# Antibody substitutions against a Brevundimonas TNase-like protein

The target was a TNase-like domain-containing protein from Brevundimonas.

Target sequence: MSAVVLICATLLMSDGDSGRCVTADGERHRVRLAGIDAGEVAPFTRCRQRPDVWACSPVARSTASAATARARQLASAGARCTITDTDRYRRSVAGCTVRGRDLGAQLVREGLAISETNFGDPYRREENAARRERRGVWR

Starting antibody Fv, with heavy (HC) and light (LC) chains each numbered sequentially: VH: QVQLVQSGAEVKKPGASVKVSCKASGYTFISRFIEWVRQAPRQGLEWMGEIDPNLDKTRLNQKFKDRVTMTRDTSTSTVYMELSSLRSEDTAVYYCARLPFTGEMDYWGQGTLVTVSS VL: DIVMTQTPLSLSVTPGQPASISCRSSQSLVDPDDDIMLYWYLHKPGQPPQLLIYEASNRYSGVPDRFSGSGSGTDFTLKISRVEAEDVGVYYCMQTLTETVTFGGGTKVEIK

This is the structural model for those sequences.
Amino acid sequence: MSAVVLICATLLMSDGDSGRCVTADGERHRVRLAGIDAGEVAPFTRCRQRPDVWACSPVARSTASAATARARQLASAGARCTITDTDRYRRSVAGCTVRGRDLGAQLVREGLAISETNFGDPYRREENAARRERRGVWR
Amino acid sequence: QVQLVQSGAEVKKPGASVKVSCKASGYTFISRFIEWVRQAPRQGLEWMGEIDPNLDKTRLNQKFKDRVTMTRDTSTSTVYMELSSLRSEDTAVYYCARLPFTGEMDYWGQGTLVTVSS
Amino acid sequence: DIVMTQTPLSLSVTPGQPASISCRSSQSLVDPDDDIMLYWYLHKPGQPPQLLIYEASNRYSGVPDRFSGSGSGTDFTLKISRVEAEDVGVYYCMQTLTETVTFGGGTKVEIK
Repeated sequence: MSAVVLICATLLMSDGDSGRCVTADGERHRVRLAGIDAGEVAPFTRCRQRPDVWACSPVARSTASAATARARQLASAGARCTITDTDRYRRSVAGCTVRGRDLGAQLVREGLAISETNFGDPYRREENAARRERRGVWR
Repeated sequence: QVQLVQSGAEVKKPGASVKVSCKASGYTFISRFIEWVRQAPRQGLEWMGEIDPNLDKTRLNQKFKDRVTMTRDTSTSTVYMELSSLRSEDTAVYYCARLPFTGEMDYWGQGTLVTVSS
Repeated sequence: DIVMTQTPLSLSVTPGQPASISCRSSQSLVDPDDDIMLYWYLHKPGQPPQLLIYEASNRYSGVPDRFSGSGSGTDFTLKISRVEAEDVGVYYCMQTLTETVTFGGGTKVEIK
């Protein structure tokens, strides 16, 4: 059996890299976008426990609302999410596409998330472009 | 309808192993974790571990990790829990339960009584 | 492991009267998505456990509205506004925040 693909009638993003996939039959799945890291939004619960990760830096937190808003906009038409792992919080770690476009890649390209080196730096090209153009957190 | 059906009761001697099955139906088998929970006589509920049948990946209660093995067979939509080196305190009702990614155990098997006696 | 402490250990209730069960965790049960990973179950003799409340305060499908859950962080409460005979059993809180799932010790509810 190959990796599970979720067809999300709605992908409800709670921040720039996490959300809930709601399938057509109403099943809910907690999803974390694979290979990216976005800033944390209030109430910053994770950042009090682990203040030294990039997502909790001043620059990441200052762009977190924009990243969240953009992720919601991009995911508004639903998504196709391929589950590749589960994290320590039992969330589905997934790559998600909206109309054939990789959501994680787009957020990194816009400077609203970084490519996560612990996942093999899968969006290195997109991040380098965001750095060169001084987008989002690279301003 | 979601249903989890477990194998029947077992009587074992100390030092033996037991393998309990849990056959799932009524949903996409690989889309949910399966948990194993036991209850010894006059005791509370105790979590033993879980399996993600999609990734064949387990999380085990440290108390049992050297004695418990969890496996699955996607062709039969069945998970298995094997507990080795049985002791009298392992006498319990063993349950499997489905855990959606939202973290609740919403459907439970009927339970399997395992009795360990000399 | 997160320790889950329930009080009282048992509760004897006159039919139609309220009941309240407390659960305390040794650390916060709030996950990175700001969800509260706390659940309430009822275990009746001869039956598997039944889910009552998920994510601290949400009633599971088919659960009567006399059951309510509340709390945040480390302190949680299950309330039964009017206890009925069918509510007899042992109530458990459970957390799934960490890799090790833990249950409270249980609260036995009886009718007197």

Every structure and outcome here came from a prediction model, and none was measured.

## HC Ser31Leu and HC Leu55Phe

The mutant carrying HC Ser31Leu and HC Leu55Phe ranked better than the starting design and became the parent, the design on which further substitutions were made. In CDR-H1, HC Ser31 had only grazed target His29, whereas leucine packed against Val4, Leu6 and His29. In CDR-H2, phenylalanine extended the old leucine's contact with target Asp85 along the strand to Ile83 and Thr84. HC Asn54 lost its contact with target Val4. Covering more nonpolar surface probably helped, although neither substitution was tested alone.

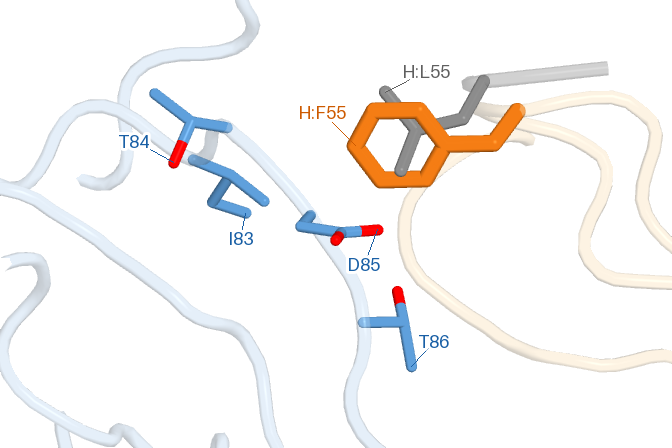
HC Leu55Phe beside target Ile83, Thr84, Asp85 and Thr86, with the old side chain in gray, the new one in orange and target residues in blue. The close-ups each come from a single predicted structure, whose polar contacts are dashed; the discussion ignores those that don't recur across predictions.

## HC Leu99Trp and LC Pro32Trp

Combining HC Leu99Trp with LC Pro32Trp gave a far poorer predicted binder. In the parent, HC Leu99 in CDR-H3 rested against target Arg90, and LC Pro32 in CDR-L1 against target Tyr89. The mutant could not be placed reliably on the target, so its contacts were unknown. Tryptophan may have been too bulky at either site.

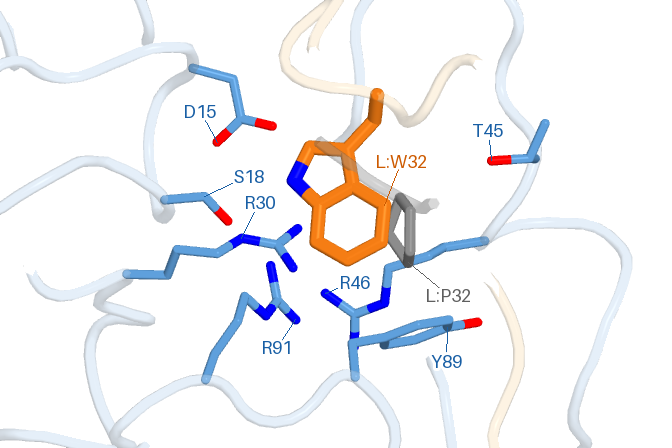
LC Pro32Trp with surrounding target residues, including Arg30, Tyr89 and Arg91.

## HC Leu31His and LC Pro32Leu

HC Leu31His with LC Pro32Leu ranked far worse than the parent. No dependable model of the complex emerged. Polar histidine may have suited target Val4 and Leu6 less well than leucine, while replacing the rigid proline beside target Tyr89 may have loosened CDR-L1.

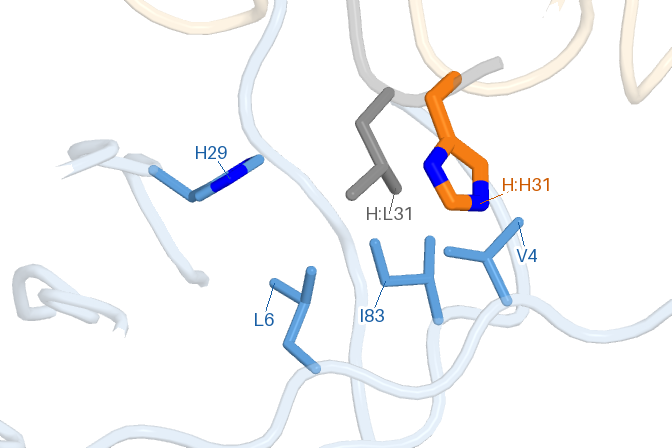
HC Leu31His with target Val4, Leu6, His29 and Ile83.

## LC Pro32Arg and LC Asp33Tyr

The neighbouring substitutions LC Pro32Arg and LC Asp33Tyr also ranked far worse. They removed the proline that lay against target Tyr89 and the aspartate that formed a salt bridge with target Arg91. That aspartate also sat near target Asp15, but any relief of charge repulsion was evidently insufficient, and the mutant's position on the target was uncertain. All three mutants lacking LC Pro32 fared badly, which suggested that it mattered, though each carried a second change.

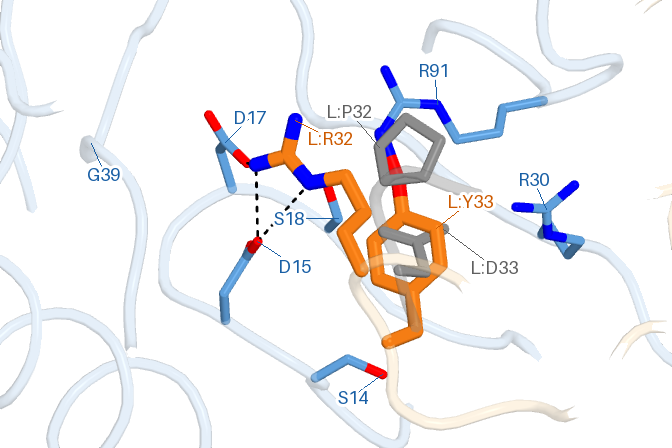
LC Pro32Arg and LC Asp33Tyr among target residues including Asp15, Ser18, Arg30 and Arg91.

## HC Leu99Gln, HC Phe101Gln and LC Asp31Ser

Together, HC Leu99Gln, HC Phe101Gln and LC Asp31Ser left the ranking about the same, and the parent was kept. HC Gln99 retained little of leucine's packing against target Arg90, and LC Ser31 gave up a salt bridge to target Arg30. HC Gln101 exchanged phenylalanine's packing on target Arg30 for hydrogen bonds to target Ser92 and the Arg90 backbone.

Elsewhere, HC Arg59 came to rest against target Arg90, LC Asp33 was no longer close to target Asp15, and LC Asp34 lost its packing with target Pro43. The gains and losses plausibly cancelled.

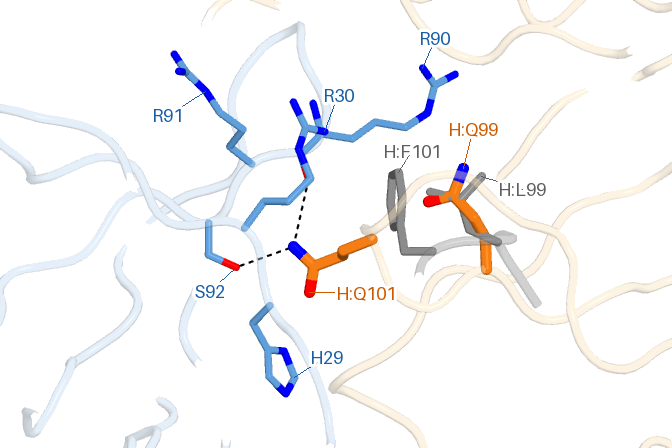
HC Leu99Gln and HC Phe101Gln near target Arg30, Arg90 and Ser92, with the parent overlaid on the mutant's pose.

## HC Leu31Asp, HC Leu99Asp and LC Asp35Leu

A far poorer predicted binder resulted from HC Leu31Asp, HC Leu99Asp and LC Asp35Leu. The parent's two leucines had packed against the target's Val4, Leu6 and His29 patch and its Arg90, respectively, while LC Asp35 had paired with target Arg20. The model gave no trustworthy arrangement for the mutant. Burying a charge against nonpolar residues is costly, so HC Asp31 was a plausible cause, but the other changes could have contributed.

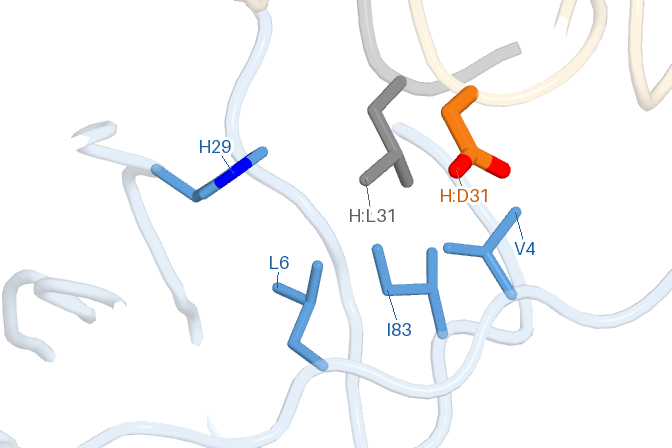
HC Leu31Asp with target Val4, Leu6, His29 and Ile83.

## HC Phe101Thr

On its own, HC Phe101Thr ranked far better, and this mutant became the parent. Phenylalanine had lain against target Arg30, whereas threonine packed against target Arg90. Other residues gained contacts too: HC Arg32 settled against target His29, HC Arg98 formed a salt bridge with target Glu27, and HC Glu104 formed one with target Arg20. The short, branched side chain may have let CDR-H3 fit more closely, allowing its charged residues to reach their partners.

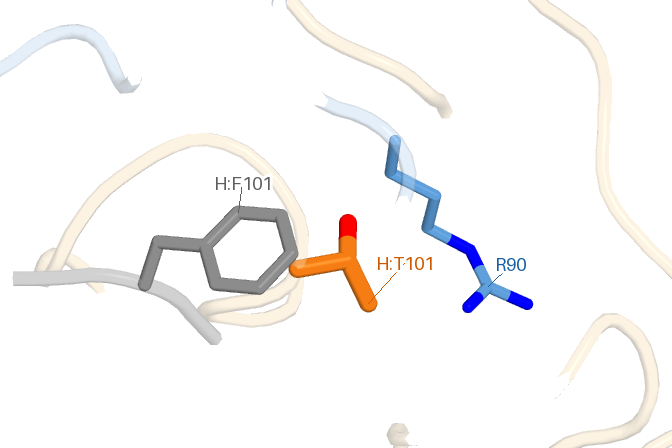
HC Phe101Thr beside target Arg90, with the previous parent overlaid on the mutant's pose.

## HC Met105Leu

HC Met105Leu ranked about level with the parent and was not carried forward. Methionine at this CDR-H3 position had only brushed target Glu27. Leucine packed against it, but HC Arg32 lost its packing with target His29, so the exchange of similar hydrophobic residues apparently brought no net benefit.

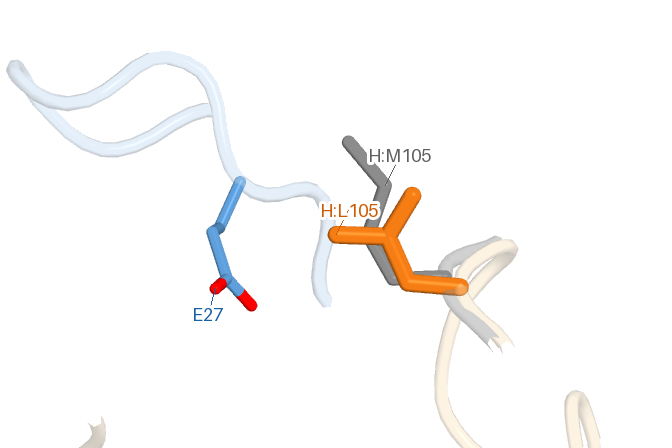
HC Met105Leu beside target Glu27.

## HC Arg32His, HC Phe55Asn and HC Thr102Glu

The mutant with HC Arg32His, HC Phe55Asn and HC Thr102Glu ranked far worse. HC Arg32 had made a salt bridge with target Glu27 and hydrogen bonds to target His29 and the Arg28 backbone; the shorter histidine kept only the packing against His29. HC Asn55 touched target Met1 in place of the Ile83 to Asp85 stretch. HC Glu102, like the threonine before it, made only glancing contacts, forming no salt bridge with target Arg28 or Arg30. The losses at the first two positions seemed the likelier explanation.

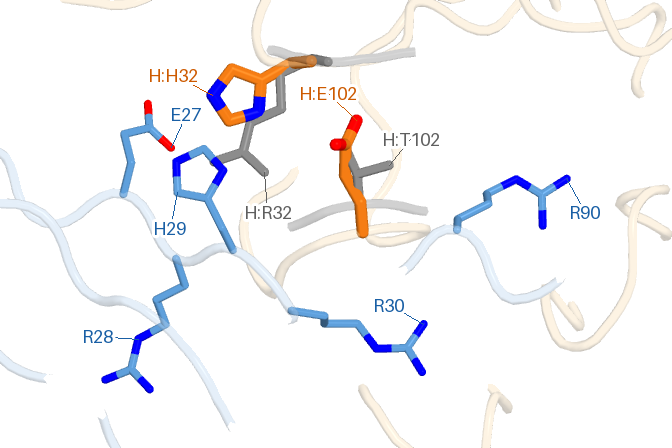
HC Arg32His and HC Thr102Glu with target Glu27, Arg28, His29, Arg30 and Arg90.

## HC Arg32Trp, HC Glu104Tyr and LC Glu99Asp

HC Arg32Trp, HC Glu104Tyr and LC Glu99Asp produced a much poorer predicted binder. Tryptophan lay against target Glu27 without replacing arginine's polar bonds. Tyrosine found no stable contact where HC Glu104 had paired with target Arg20 and Arg28. In CDR-L3, the shorter LC Asp99 kept its backbone hydrogen bond to target Arg90 but no longer packed against Arg88.

HC Arg98 also lost its salt bridge to target Glu27. New hydrogen bonds between HC Thr101 and target Arg30 apparently could not offset so much lost charge pairing.

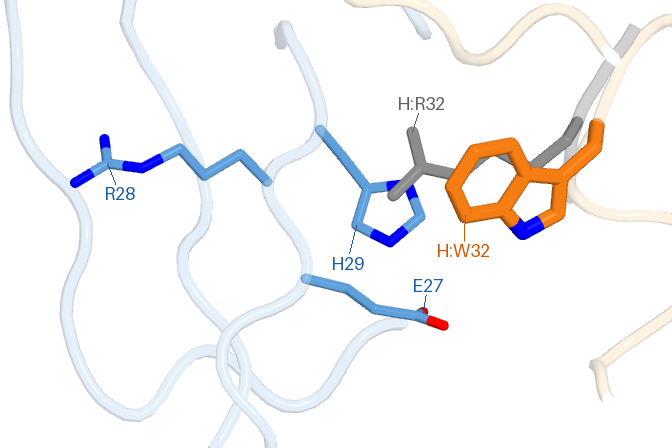
HC Arg32Trp beside target Glu27, Arg28 and His29.

## HC Glu50Trp and HC Arg59Tyr

With HC Glu50Trp and HC Arg59Tyr in CDR-H2, the design ranked worse. Tryptophan scarcely reached target Arg90, with which glutamate had formed a salt bridge. Tyrosine removed a positive charge near that same residue, but also the hydrogen bonds to the target backbone at Asp87 and Arg88.

HC Glu35 took up a salt bridge with target Arg90, and LC Thr98 gained packing with target Tyr89. The compensation seemed incomplete, since HC Arg32, HC Glu104 and LC Thr96 lost interactions with target His29, Arg20 and Arg90, respectively.

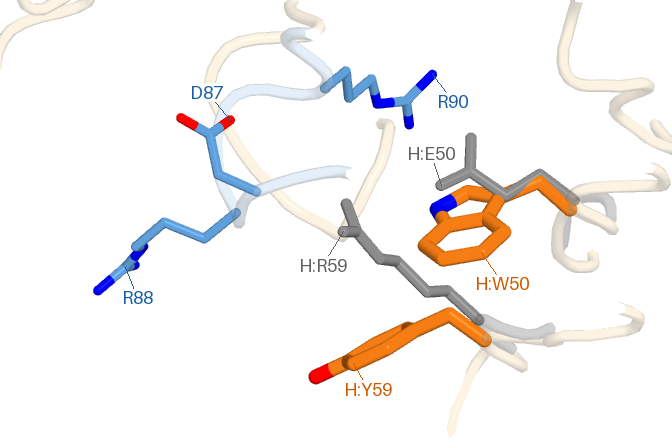
HC Glu50Trp and HC Arg59Tyr with target Asp87, Arg88 and Arg90.

## HC Ile30Leu

HC Ile30Leu made no appreciable difference to the ranking, so the parent stayed. Both isomers packed against target Val4, and HC Asn54 regained its own contact there. This CDR-H1 position appeared to accept either branching pattern.

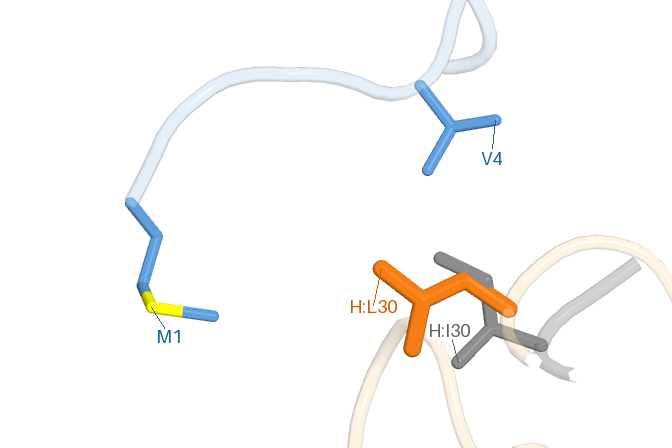
HC Ile30Leu near target Met1 and Val4.

## HC Phe33Val

The single substitution HC Phe33Val gave a poorer predicted binder. The phenylalanine ring in CDR-H1 had packed against target Thr86 and Arg90, whereas valine made no lasting contact. HC Glu50 also stopped packing against target Arg90. Valine was probably too short to fill the space and support the neighbouring side chains.

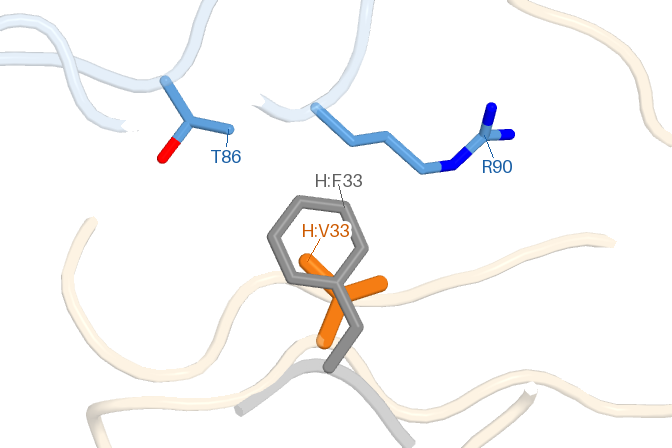
HC Phe33Val with target Thr86 and Arg90.

## HC Phe55His and LC Thr98Gln

Pairing HC Phe55His with LC Thr98Gln made the design rank far worse. Histidine kept the contact with target Asp85 but lost those with Ile83 and Thr84. LC Gln98 preserved the hydrogen bond to target Arg90, which came from the binder's backbone. The contacts thus pointed to the smaller, more polar ring at HC position 55, although a cost from the glutamine could not be excluded.

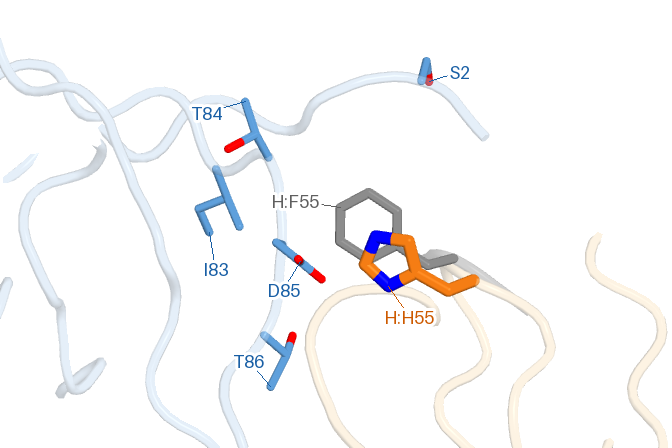
HC Phe55His with target Ser2 and the stretch from Ile83 to Thr86.

## HC Arg32Tyr, LC Asp34Gly and LC Asp35Asn

The mutant combining HC Arg32Tyr, LC Asp34Gly and LC Asp35Asn ranked better and replaced the parent. Tyrosine gave up arginine's salt bridge, yet it both hydrogen-bonded to target Glu27 and packed against His29, a combination that neither histidine nor tryptophan had achieved. LC Gly34 lost a hydrogen bond to target Thr45 and most of the contact with Pro43. LC Asn35 held target Arg20 through a hydrogen bond in place of a salt bridge.

HC Thr101 gained packing and hydrogen bonds with target Arg30, while HC Glu50 lost its packing on target Arg90 and HC Glu104 its salt bridge to target Arg20. A closer fit along the target's Glu27 to Arg30 strand may have helped, but these mixed changes did not fully explain the gain or single out one substitution.

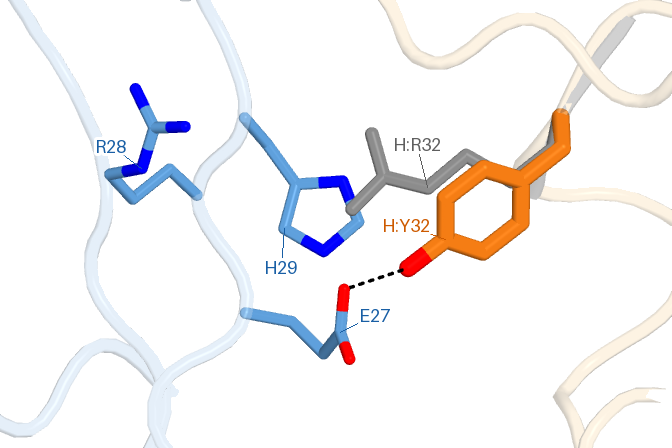
HC Arg32Tyr beside target Glu27, Arg28 and His29.

## The resulting design

The best design carried HC Ser31Leu, Arg32Tyr, Leu55Phe and Phe101Thr, together with LC Asp34Gly and Asp35Asn. It ranked far better than the start, and its interface was predicted with confidence.

Final sequence: VH: QVQLVQSGAEVKKPGASVKVSCKASGYTFILYFIEWVRQAPRQGLEWMGEIDPNFDKTRLNQKFKDRVTMTRDTSTSTVYMELSSLRSEDTAVYYCARLPTTGEMDYWGQGTLVTVSS VL: DIVMTQTPLSLSVTPGQPASISCRSSQSLVDPDGNIMLYWYLHKPGQPPQLLIYEASNRYSGVPDRFSGSGSGTDFTLKISRVEAEDVGVYYCMQTLTETVTFGGGTKVEIK

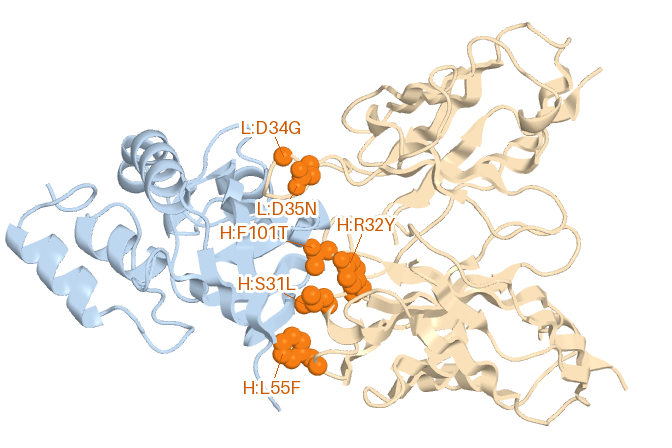
The whole final complex, with the target in pale blue, the binder in pale orange and side chains that differ from the start as orange spheres.

## What the predictions favored for this target

The predictions favored hydrophobic side chains over the target's strands: isoleucine or leucine at HC position 30 against target Val4, HC Leu31 against target Val4, Leu6 and His29, and HC Phe55 along target Ile83 to Asp85. HC position 32 appeared to need both a polar bond to target Glu27 and packing against His29, as tyrosine or arginine supplied. The clearest single gain came from a small threonine at HC position 101, which ended up contacting target Arg30 and Arg90.

Target Arg90 was a hub, held by the ring of HC Phe33, the charge of HC Glu50 and the backbone of LC Thr96, Thr98 and Glu99. Next to it, LC Pro32 and LC Leu97 covered target Tyr89. Acidic partners met other target arginines: LC Glu55 at Arg20, HC Glu104 at Arg28, LC Asp31 at Arg30, and LC Asp33 at Arg30 and Arg91. HC Lys57 paired with target Asp85. Not every salt bridge was needed, as neutral LC Asn35 showed.

The predictions disfavored shrinking HC Phe33 to valine or keeping bulky phenylalanine at HC position 101. With less certainty, because the changes came in combinations, they also argued against replacing LC Pro32, putting polar residues at HC positions 31 and 55, and trading the charges of HC Glu50 or HC Glu104 for large aromatic rings.